Fitting a minibinder to a SUKH-4 family immunity protein from Streptomyces

The target is a SUKH-4 family immunity protein from Streptomyces, and the chain used here may be only one domain of it. Its binding site is a chemical patchwork. One helix offers a nonpolar face of valine, leucine, alanine and isoleucine, with acidic residues near its ends. Beside it runs a strand whose backbone can pair with a partner strand, and beyond that lies an N-terminal helix carrying both aromatic and acidic side chains. A binder must therefore bury greasy surface, satisfy backbone polar groups and tolerate charge, all within one small footprint. Every structure and every outcome described here was computed, resting on a model's own estimate of the interface, and nothing was measured in a laboratory.

Target sequence: MSSAEDYEISFGLPAEFDDGYVWRRAVQESQGWKFPEGVEALIKIGNFPISAVVIDPATGIVYQYTDASMEAIPVHADVSSLAKTIGSFVAYVENYTRADDDEDVEYARRKREVDAIHDAIRLVDPLPFAHECSEWVEMSDNLEGGIYT

The starting binder was a 68-residue minibinder. Its helix 1 and helix 3 lay against the target's nonpolar helix, touching Val79, Leu82, Ala83, Ile86 and Val90. Its short strand paired through backbone hydrogen bonds with the target's Ile45 and Asn47. This was the first working design, and each mutant below was compared with whichever working design stood at the time.

Starting binder sequence: MSDKERFKRIAKLYRSGVSFNKSHIIYALLAIEDPEQKERIIEFARFVFGDEFEELLEEYERRKRRRR

Predicted structure:
């Protein structure tokens, strides 16, 4: 493995795993999943904490998909939006420095800073924080609570 | 951004539960027909995989030739 800290969290997916990460409408609906309207296939490209990160190859739209809801929820207009969102949150965590011992003051500050990230991302993509079940909403709540900093 | 800084970024994402897989990205590139969307996926892969990106491109081109 190169010097990249590329953590291969492919869930035990060896190099010969070719068909287990392409979800096709006909197959998945026969198993009880609800595919988004107009989507014929979804390709897993990664993971959020409790969802698969999947992409519609016809449109480039990124979804999160989990058995719990049995639905794919659109979370990015494209992977450029995904990269920007990742970068914004990582930069926030890397640059965070606690300024005050009063937790109410720090919570209010973190909330303002996370809201600013939301505003910046919404300028280019309305999707990442639109659905209440978005994993980005959960990550934002955790950041506001001080869990990742 | 240096490769060391990219590695730190990915390690922090991993601790948050966000991760990506090279083989999955290659299959997305093979399945996507729109050249603009292919270019976006390539740029995303460069962002995520850093210095392993060229290895990923070589594997993609190899598989692409096989499918033709």
């Amino acid at each position: 493995m190169s010097s990249a800290e590329d953590y291969e969290i492919s869930f035990g997916l060896p190099a010969e795993f070719d068909d287990g990460y392409v979800w096709r409408r006909a197959v998945q609906e026969s198993q009880g999943w609800k595919f988004p309207e107009g989507v014929e296939a979804l390709i897993k490209i990664g993971n959020f904490p409790i969802s698969a990160v999947v992409i519609d190859p016809a449109t480039g739209i990124v979804y999160q998909y989990t058995d719990a809801s049995m639905e794919a929820i659109p979370v990015h207009a494209d992977v450029s939006s995904l990269a920007k969102t990742i970068g914004s949150f990582v930069a926030y965590v890397e640059n965070y420095t606690r300024a005050d011992d009063d937790e109410d003051v720090e919570y209010a500050r973190r909330k303002r800073e996370v809201d600013a990230i939301h505003d910046a991302i919404r300028l280019v993509d309305p999707l990442p924080f639109a659905h209440e079940c978005s994993e980005w909403v959960e990550m934002s709540d955790n950041l506001e609570g001080g869990i990742y900093t | 951004m240096s490769d060391k800084e990219r590695f730190k970024r990915i390690a922090k994402l991993y601790r948050s539960g966000v991760s990506f897989n090279k083989s999955h990205i290659i299959y997305a590139l093979l399945a996507i027909e729109d050249p603009e969307q292919k270019e976006r996926i390539i740029e995303f892969a460069r962002f995520v995989f850093g210095d392993e990106f060229e290895e990923l491109l070589e594997e993609y081109e190899r598989r692409k030739r096989r499918r033709r």

The predicted binding outcome for F7Y, with the starting design as the point of comparison, was a wash. Residue 7 sits in the binder's helix 1, and neither the phenylalanine nor the tyrosine made a steady contact with the target. The pose shifted a little, and the binder's Ala28 came to rest on the target's Ile43. A side chain that does not reach the target probably has little to offer through an added hydroxyl. The working design stayed as it was.

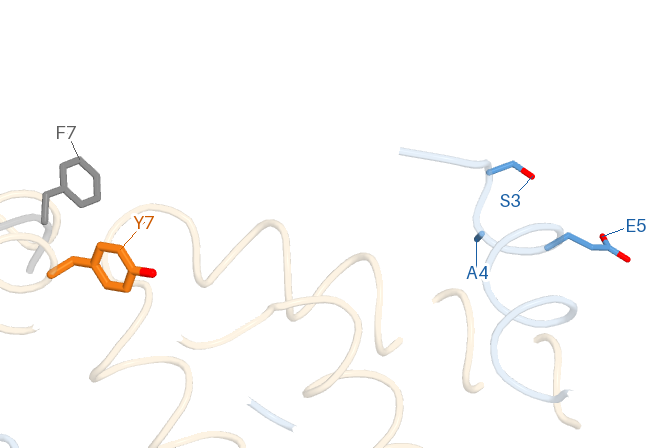
Close-up of F7Y with the target's Ser3, Ala4 and Glu5; the old side chain is gray, the new one orange and the target's residues blue. Each close-up shows one of several predicted models, with close polar atoms joined by dashes; a bond that most other predictions lack is treated as absent in the text.

Given R9N/D51I, the binder was predicted to bind the target no differently. Arg9, in helix 1, had only grazed the target's Glu94, and Asn9 lost even that; residue 51, in helix 4, touched nothing before or after. The pose shifted, bringing the binder's Phe7 to Val93, Ile10 to Tyr148 and Tyr14 to Val90, while His24 left Ile45 and Tyr27 left Tyr21. These exchanges may have offset one another. Neither mutation was kept.

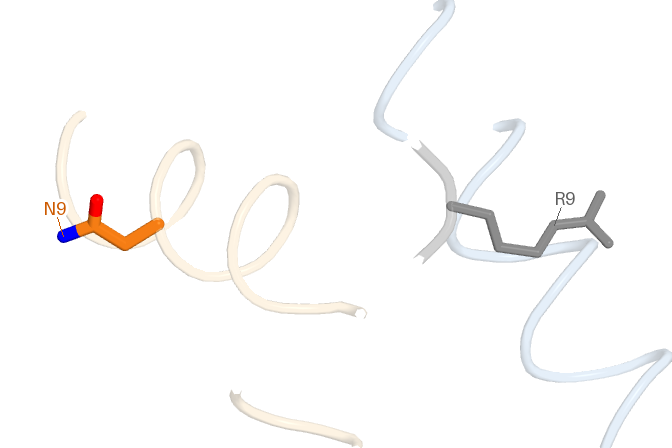
Close-up of R9N, with the old binder laid onto the new pose and no target residue close enough to be drawn.

Predicted binding of the target by the binder after S16M improved. Residue 16 lies near the end of helix 1, where the serine had come only marginally close to the target's Pro49, Met139 and Tyr148. The methionine made firm contact with Met139 and Tyr148, at the price of the binder's Tyr27 losing its touch on Tyr21. The likely reason is that a longer, nonpolar side chain fills space that serine left empty. S16M was carried into the working design.

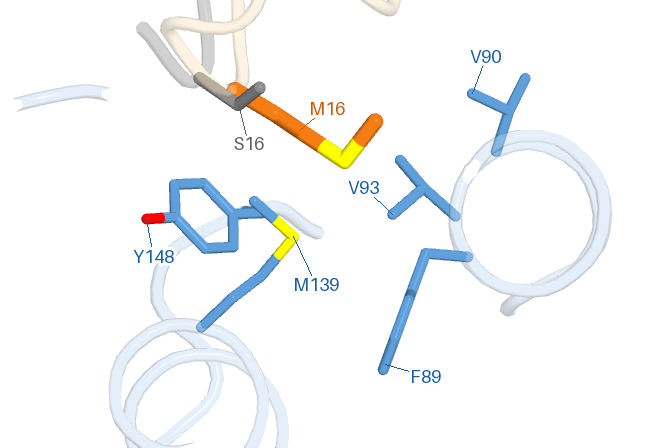
Close-up of S16M with the target's Phe89, Val90, Val93, Met139 and Tyr148.

Y27R/Q37K appeared to have no effect on predicted binding to the target. In helix 2, Tyr27 had rested on the target's Val22 and Ile43, whereas Arg27 lay against Tyr21 instead. In helix 3, Lys37 settled on Thr59 and Gly60, which Gln37 had only skimmed. The binder's Phe20 lost its contact with Ile45. Perhaps the new contacts made up for the old, but the paired mutations cannot be separated. The working design was unchanged.

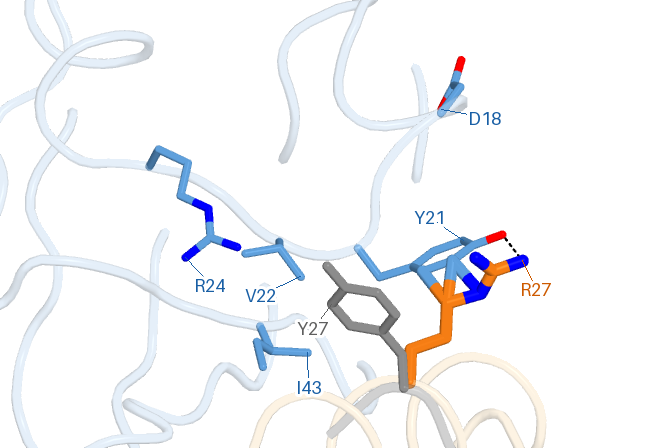
Close-up of Y27R with the target's Asp18, Tyr21, Val22, Arg24 and Ile43.

The R15G/M16S mutant was predicted to be a weaker binder than the working design. Arg15, in helix 1, had stacked on the target's Tyr148 and hydrogen-bonded to its backbone through the side chain; Met16 had covered Met139 and Tyr148. Gly15 and Ser16 made no steady contact at all. The pose shifted, the binder's Lys12 left Glu94 and Leu13 left Ile86, and new contacts from Tyr14 to Met139 and from Phe20 to Gly46 did not compensate. Two shortened side chains probably left this edge uncovered, though the pair does not show which mattered more. Both were dropped.

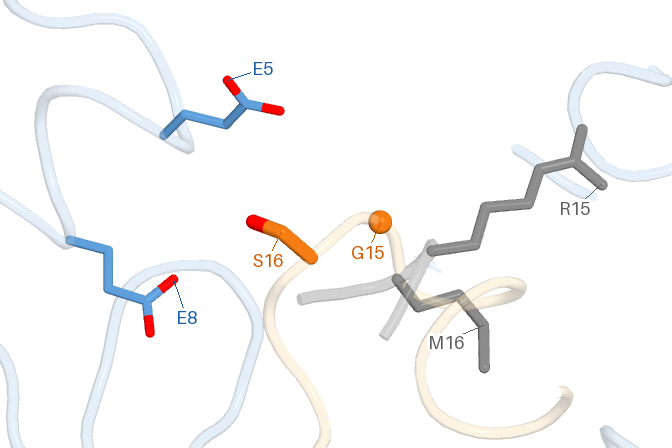
Close-up of R15G/M16S with the target's Glu5 and Glu8, the old binder laid onto the new pose.

With H24L/Y27R present, the binder's predicted hold on the target neither tightened nor loosened. Both residues are in helix 2. Leu24 kept the histidine's contacts with the target's Tyr21, Lys44 and Ile45, while Arg27 lost the tyrosine's contacts with Val22 and Ile43. Elsewhere, the binder's Val18 gained Met139 as Met16 gave it up, and Gln37 reached Thr59 and hydrogen-bonded through its side chain to the backbone of Gly60. Those gains may have balanced the loss at 27. The working design stood.

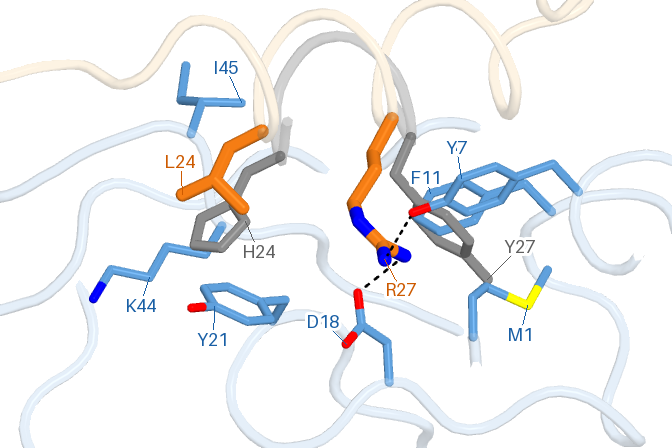
Close-up of H24L/Y27R with the target's Met1, Tyr7, Phe11, Asp18, Tyr21, Lys44 and Ile45.

The predicted outcome for K12L, with the working design as the point of comparison, was a gain. Lys12, in the middle of helix 1, had lain along the target's Val90, Val93 and Glu94; Leu12 kept Val90 and Glu94. The binder's Lys8 now covered Glu94 too, and Val18 reached Met139, while Met16 let go of Met139 and His24 of Lys44 and Ile45. A plausible reason is that a nonpolar side chain suits Val90 better than a charged one. K12L was carried forward.

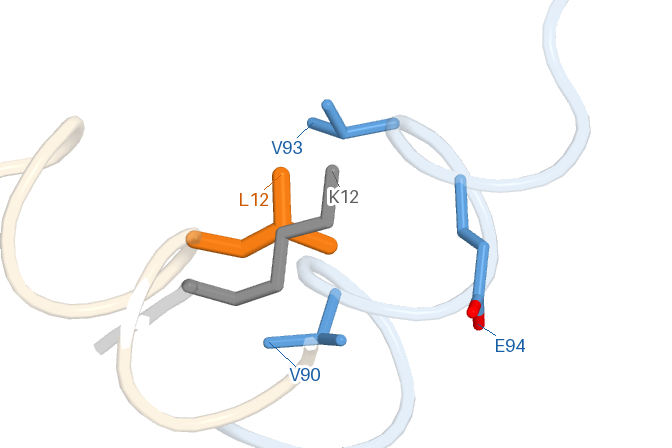
Close-up of K12L with the target's Val90, Val93 and Glu94.

If H24L was made alone, the binder was expected to bind the target no differently. In the design of that moment, His24 touched only the target's Tyr21. Leu24 spread over Phe17, Tyr21, Lys44 and Ile45, and the binder's Tyr27 also met Phe17, although Ala28 lost Ile43. More contacts did not bring a better prediction, and the contacts do not explain why. The mutation was not kept at this point.

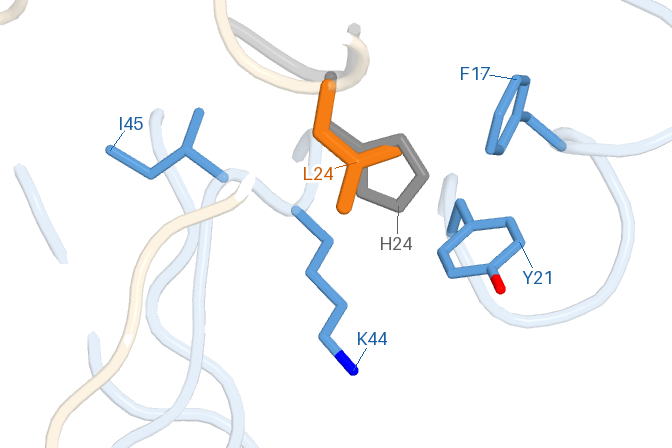
Close-up of H24L with the target's Phe17, Tyr21, Lys44 and Ile45.

Modelled binding after Y14R/H24L improved. Residue 14, in helix 1, made no steady contact as tyrosine or as arginine. Leu24 replaced a lone contact with the target's Tyr21 by a group of four: Leu13, Phe17, Tyr21 and Lys44. The binder's Asn21 also gained Phe17, Ile26 gained Tyr7 and Tyr27 gained Ala4. Since H24L alone had made no difference, the gain seems to need Y14R, either by itself or together with H24L; Y14R was never tested alone, and its lack of contacts leaves its role unexplained. Both mutations joined the working design.

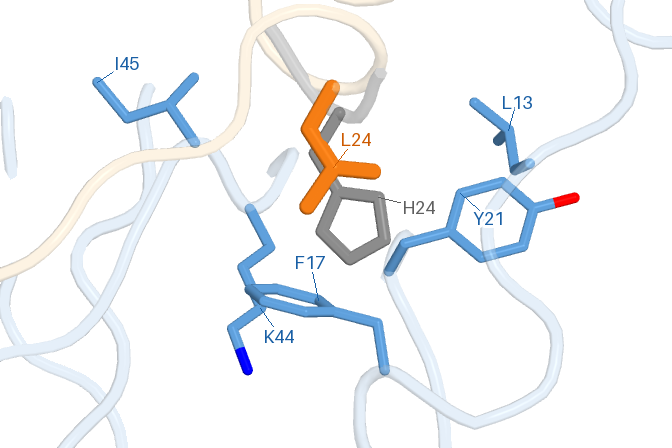
Close-up of H24L, from the Y14R/H24L mutant, with the target's Leu13, Phe17, Tyr21, Lys44 and Ile45.

M16L appeared to impair predicted binding to the target. Met16 now lay on the target's Phe89, Val90 and Tyr148; Leu16 exchanged Val90 for Met139 and kept the other two. The binder's Tyr27 gained a hydrogen bond with Asp18, but Arg9 lost Val90, Arg15 no longer lay against Tyr148 and Val18 lost Met139. Both side chains are nonpolar, so the difference may lie in the methionine's greater length and flexibility. Met16 was retained.

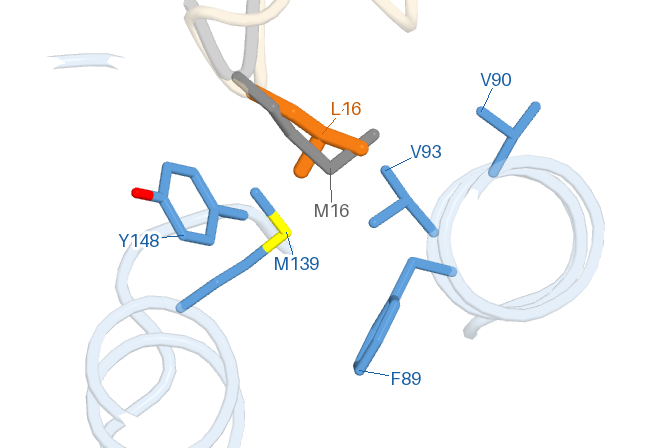
Close-up of M16L with the target's Phe89, Val90, Val93, Met139 and Tyr148.

The F20Q/S23E mutant was predicted to be a far weaker binder than the working design. Phe20, on the binder's strand, had been buried among the target's Ile45, Val53, Leu82 and Ile86, and Ser23, at the start of helix 2, had touched and hydrogen-bonded with Tyr7. The model could not place the mutant with confidence, so its new contacts cannot be described. Putting a polar glutamine among nonpolar residues is a likely contributor, but the share of S23E is unknown. Neither mutation was kept.

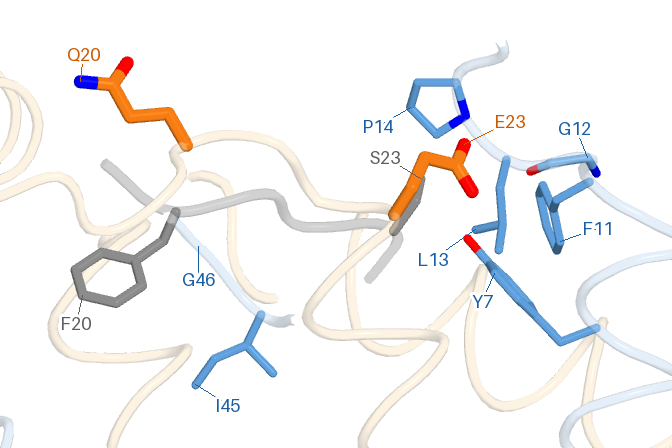
Close-up of F20Q/S23E, the mutant laid onto the earlier design's pose, with the target's Tyr7, Phe11, Gly12, Leu13, Pro14, Ile45 and Gly46.

With R15Y in place, the binder's hold on the target was predicted to loosen. Arg15 had both lain against the target's Tyr148 and hydrogen-bonded to its backbone; Tyr15 kept only the first of these. The binder's Met16 moved from Phe89 to Met139, Val18 lost Met139 and Asn21 lost Phe17. The missing hydrogen bond probably accounts for part of the cost, since the aromatic ring still covered Tyr148. The arginine stayed.

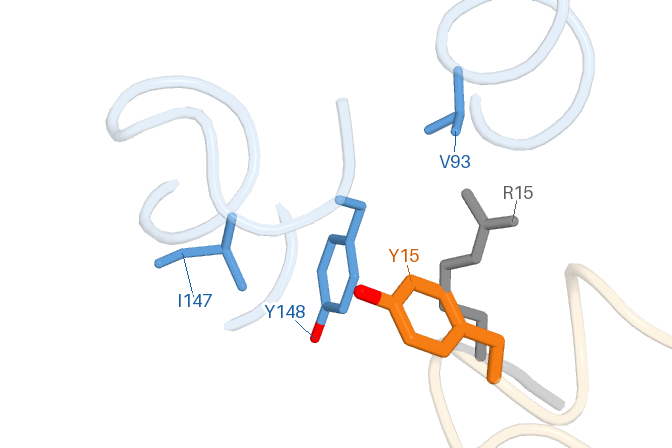
Close-up of R15Y with the target's Val93, Ile147 and Tyr148.

The predicted outcome for G17F, with the working design as the point of comparison, was a heavy loss. Gly17 sits in the loop between helix 1 and the strand, and had only brushed the target's Asn47, Phe48 and Pro49. Phe17 found a contact with Met139, yet the binder's Arg9 lost Val90, Ile26 lost Tyr7 and Tyr27 lost Ala4. The likeliest reason is bulk: a large ring was forced into a place that had held no side chain. The glycine stayed.

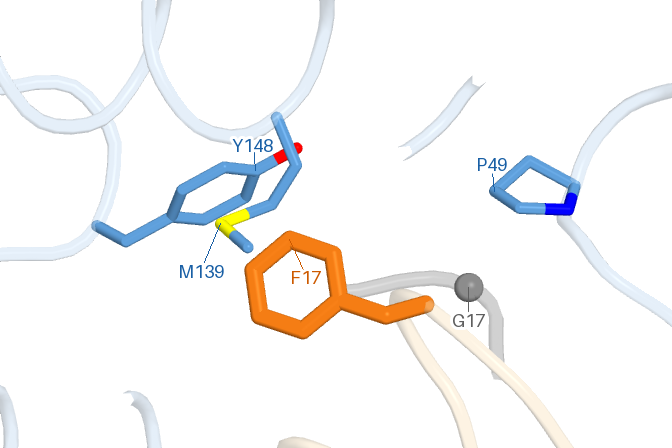
Close-up of G17F with the target's Pro49, Met139 and Tyr148.

Given K8A, the binder was predicted to hold the target about as well as before. Lys8, in helix 1, had formed a salt bridge with the target's Glu94, and Ala8 touched nothing. The binder's Leu12 picked up Val93, while Arg15 lost its packing against Tyr148 and Met16 lost Val90. The salt bridge, it seems, contributed little to the prediction, perhaps because charged groups pay a price for giving up water. The working design kept its lysine.

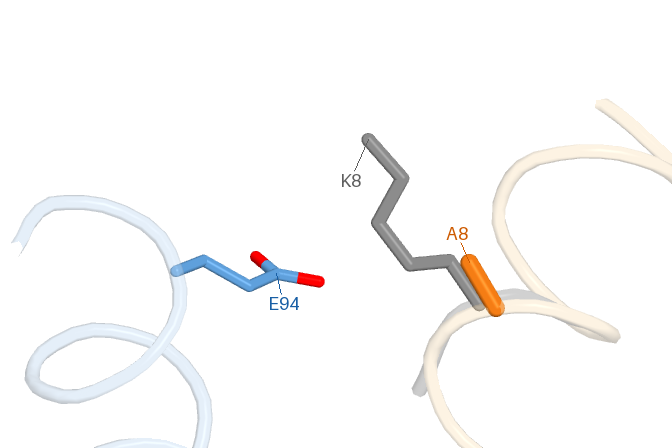
Close-up of K8A with the target's Glu94.

Predicted binding after N21A deteriorated sharply. Asn21, on the binder's strand, had touched the target's Phe17 with its side chain while its backbone hydrogen-bonded to the backbone of Ile45. Ala21 kept no more than a faint contact with Ile45. The pose shifted, and the binder's Lys8 lost Glu94, Met16 lost Val90 and Phe20 lost Ile45. Alanine's smaller side chain probably could not hold this part of the strand in register with the target. The asparagine was kept.

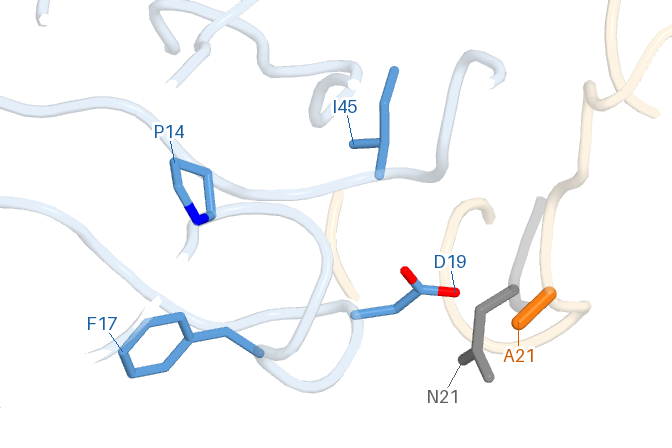
Close-up of N21A with the target's Pro14, Phe17, Asp19 and Ile45.

Q37K/Y60F appeared to have no effect on predicted binding to the target. Lys37, in helix 3, kept the contact with the target's Thr59 and added Gly60. In helix 4, Tyr60 had hydrogen-bonded with Asp6 and touched Tyr7, Ser10 and Phe11; Phe60 retained Tyr7 and Phe11. The binder's Leu30 lost Ala4. The aromatic ring common to both residues may be what counts at 60, though a small effect of one mutation could be hiding one from the other. Neither was adopted.

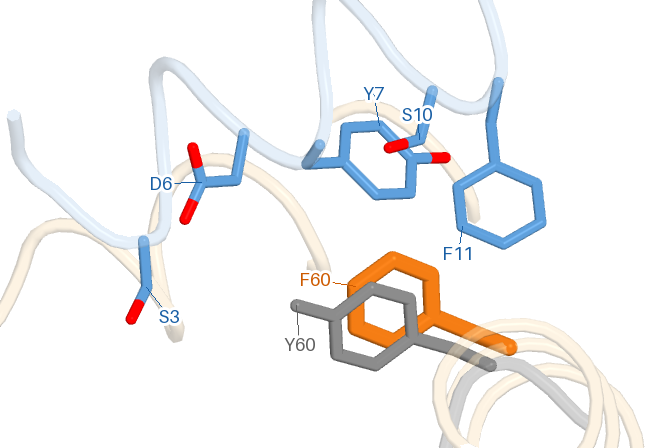
Close-up of Y60F with the target's Ser3, Asp6, Tyr7, Ser10 and Phe11.

The F44A mutant was predicted to be a much weaker binder than the working design. Phe44, in helix 3, had lain across the target's Val79, Leu82, Ala83 and Ile86, and Ala44 was left with slight contact to Val79 and Ala83. The binder's Phe47 gained Gly87, but Arg15 lost its packing on Tyr148, and Asn21 and Leu24 both lost Phe17. Removing a large aromatic side chain from a nonpolar surface most likely left a gap there. The phenylalanine stayed.

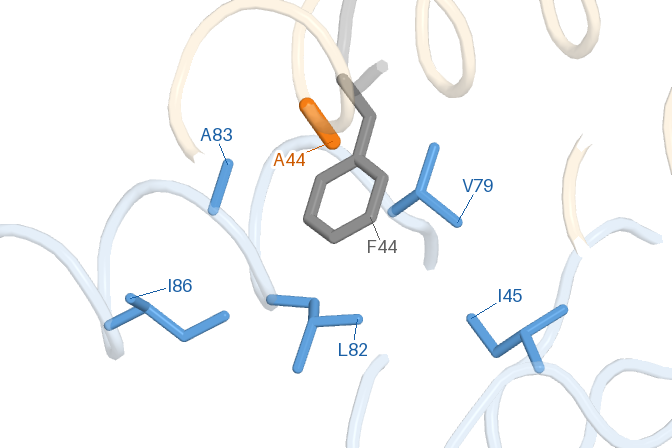
Close-up of F44A with the target's Ile45, Val79, Leu82, Ala83 and Ile86.

With M16S present, the binder's hold on the target was predicted to slacken. This mutation restored the starting residue in the improved background. Met16 had covered the target's Phe89, Val90 and Tyr148, and Ser16 kept only Tyr148. The binder's Leu12 exchanged Glu94 for Val93, Leu13 lost Val90 and Val18 lost Met139. As before, the small polar side chain probably covers too little nonpolar surface. The methionine was retained.

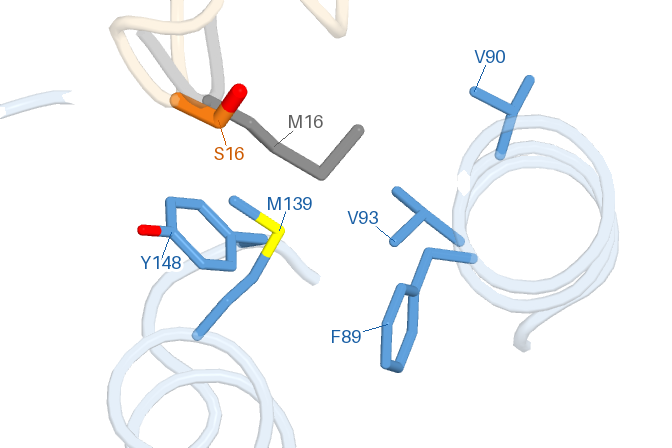
Close-up of M16S with the target's Phe89, Val90, Val93, Met139 and Tyr148.

The best design overall was therefore the starting binder carrying S16M, K12L and Y14R/H24L, and it was predicted to bind far better than the start.

Final binder sequence: MSDKERFKRIALLRRMGVSFNKSLIIYALLAIEDPEQKERIIEFARFVFGDEFEELLEEYERRKRRRR

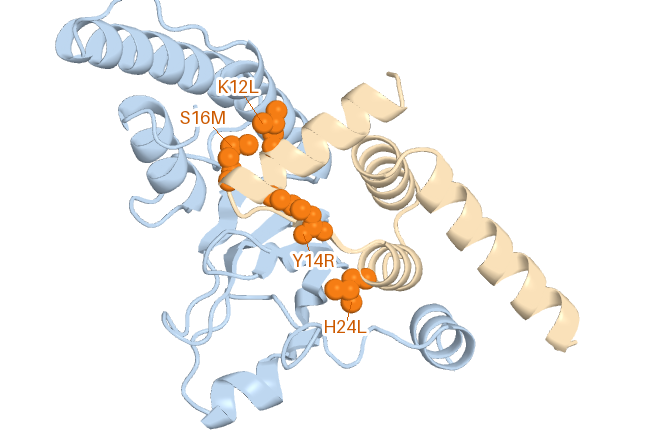
The whole final complex, with the target pale blue, the binder pale orange and the side chains that differ from the start shown as orange spheres.

What this target wants from a binder, as far as the predictions go, is nonpolar cover anchored by a few specific polar contacts. On helix 1, they favor leucine over lysine at 12, against the target's Val90, and methionine at 16, against Phe89, Val90 and Tyr148; serine and leucine both fared worse at 16. Position 15 favors an arginine that can both cover Tyr148 and hydrogen-bond to its backbone, since tyrosine did only the first and fared worse. On helix 3, position 44 calls for a large aromatic side chain over Val79, Leu82, Ala83 and Ile86. On the strand, Asn21 is worth keeping beside Phe17 and Ile45, and Phe20 probably is too, although it was changed only together with Ser23.

Other positions look more forgiving. Lys8 could lose its salt bridge to Glu94 at no predicted cost, and leucine did as well as histidine at 24. Arginine at 27, lysine at 37 and phenylalanine at 60 were tolerated, but only in pairs, so their separate effects remain uncertain. The benefit of Y14R likewise rests on a pair. The predictions advise against bulk at Gly17, against trimming the side chains at 16, 21 and 44, and against judging a mutation by its number of contacts alone, since H24L gained several without any predicted benefit.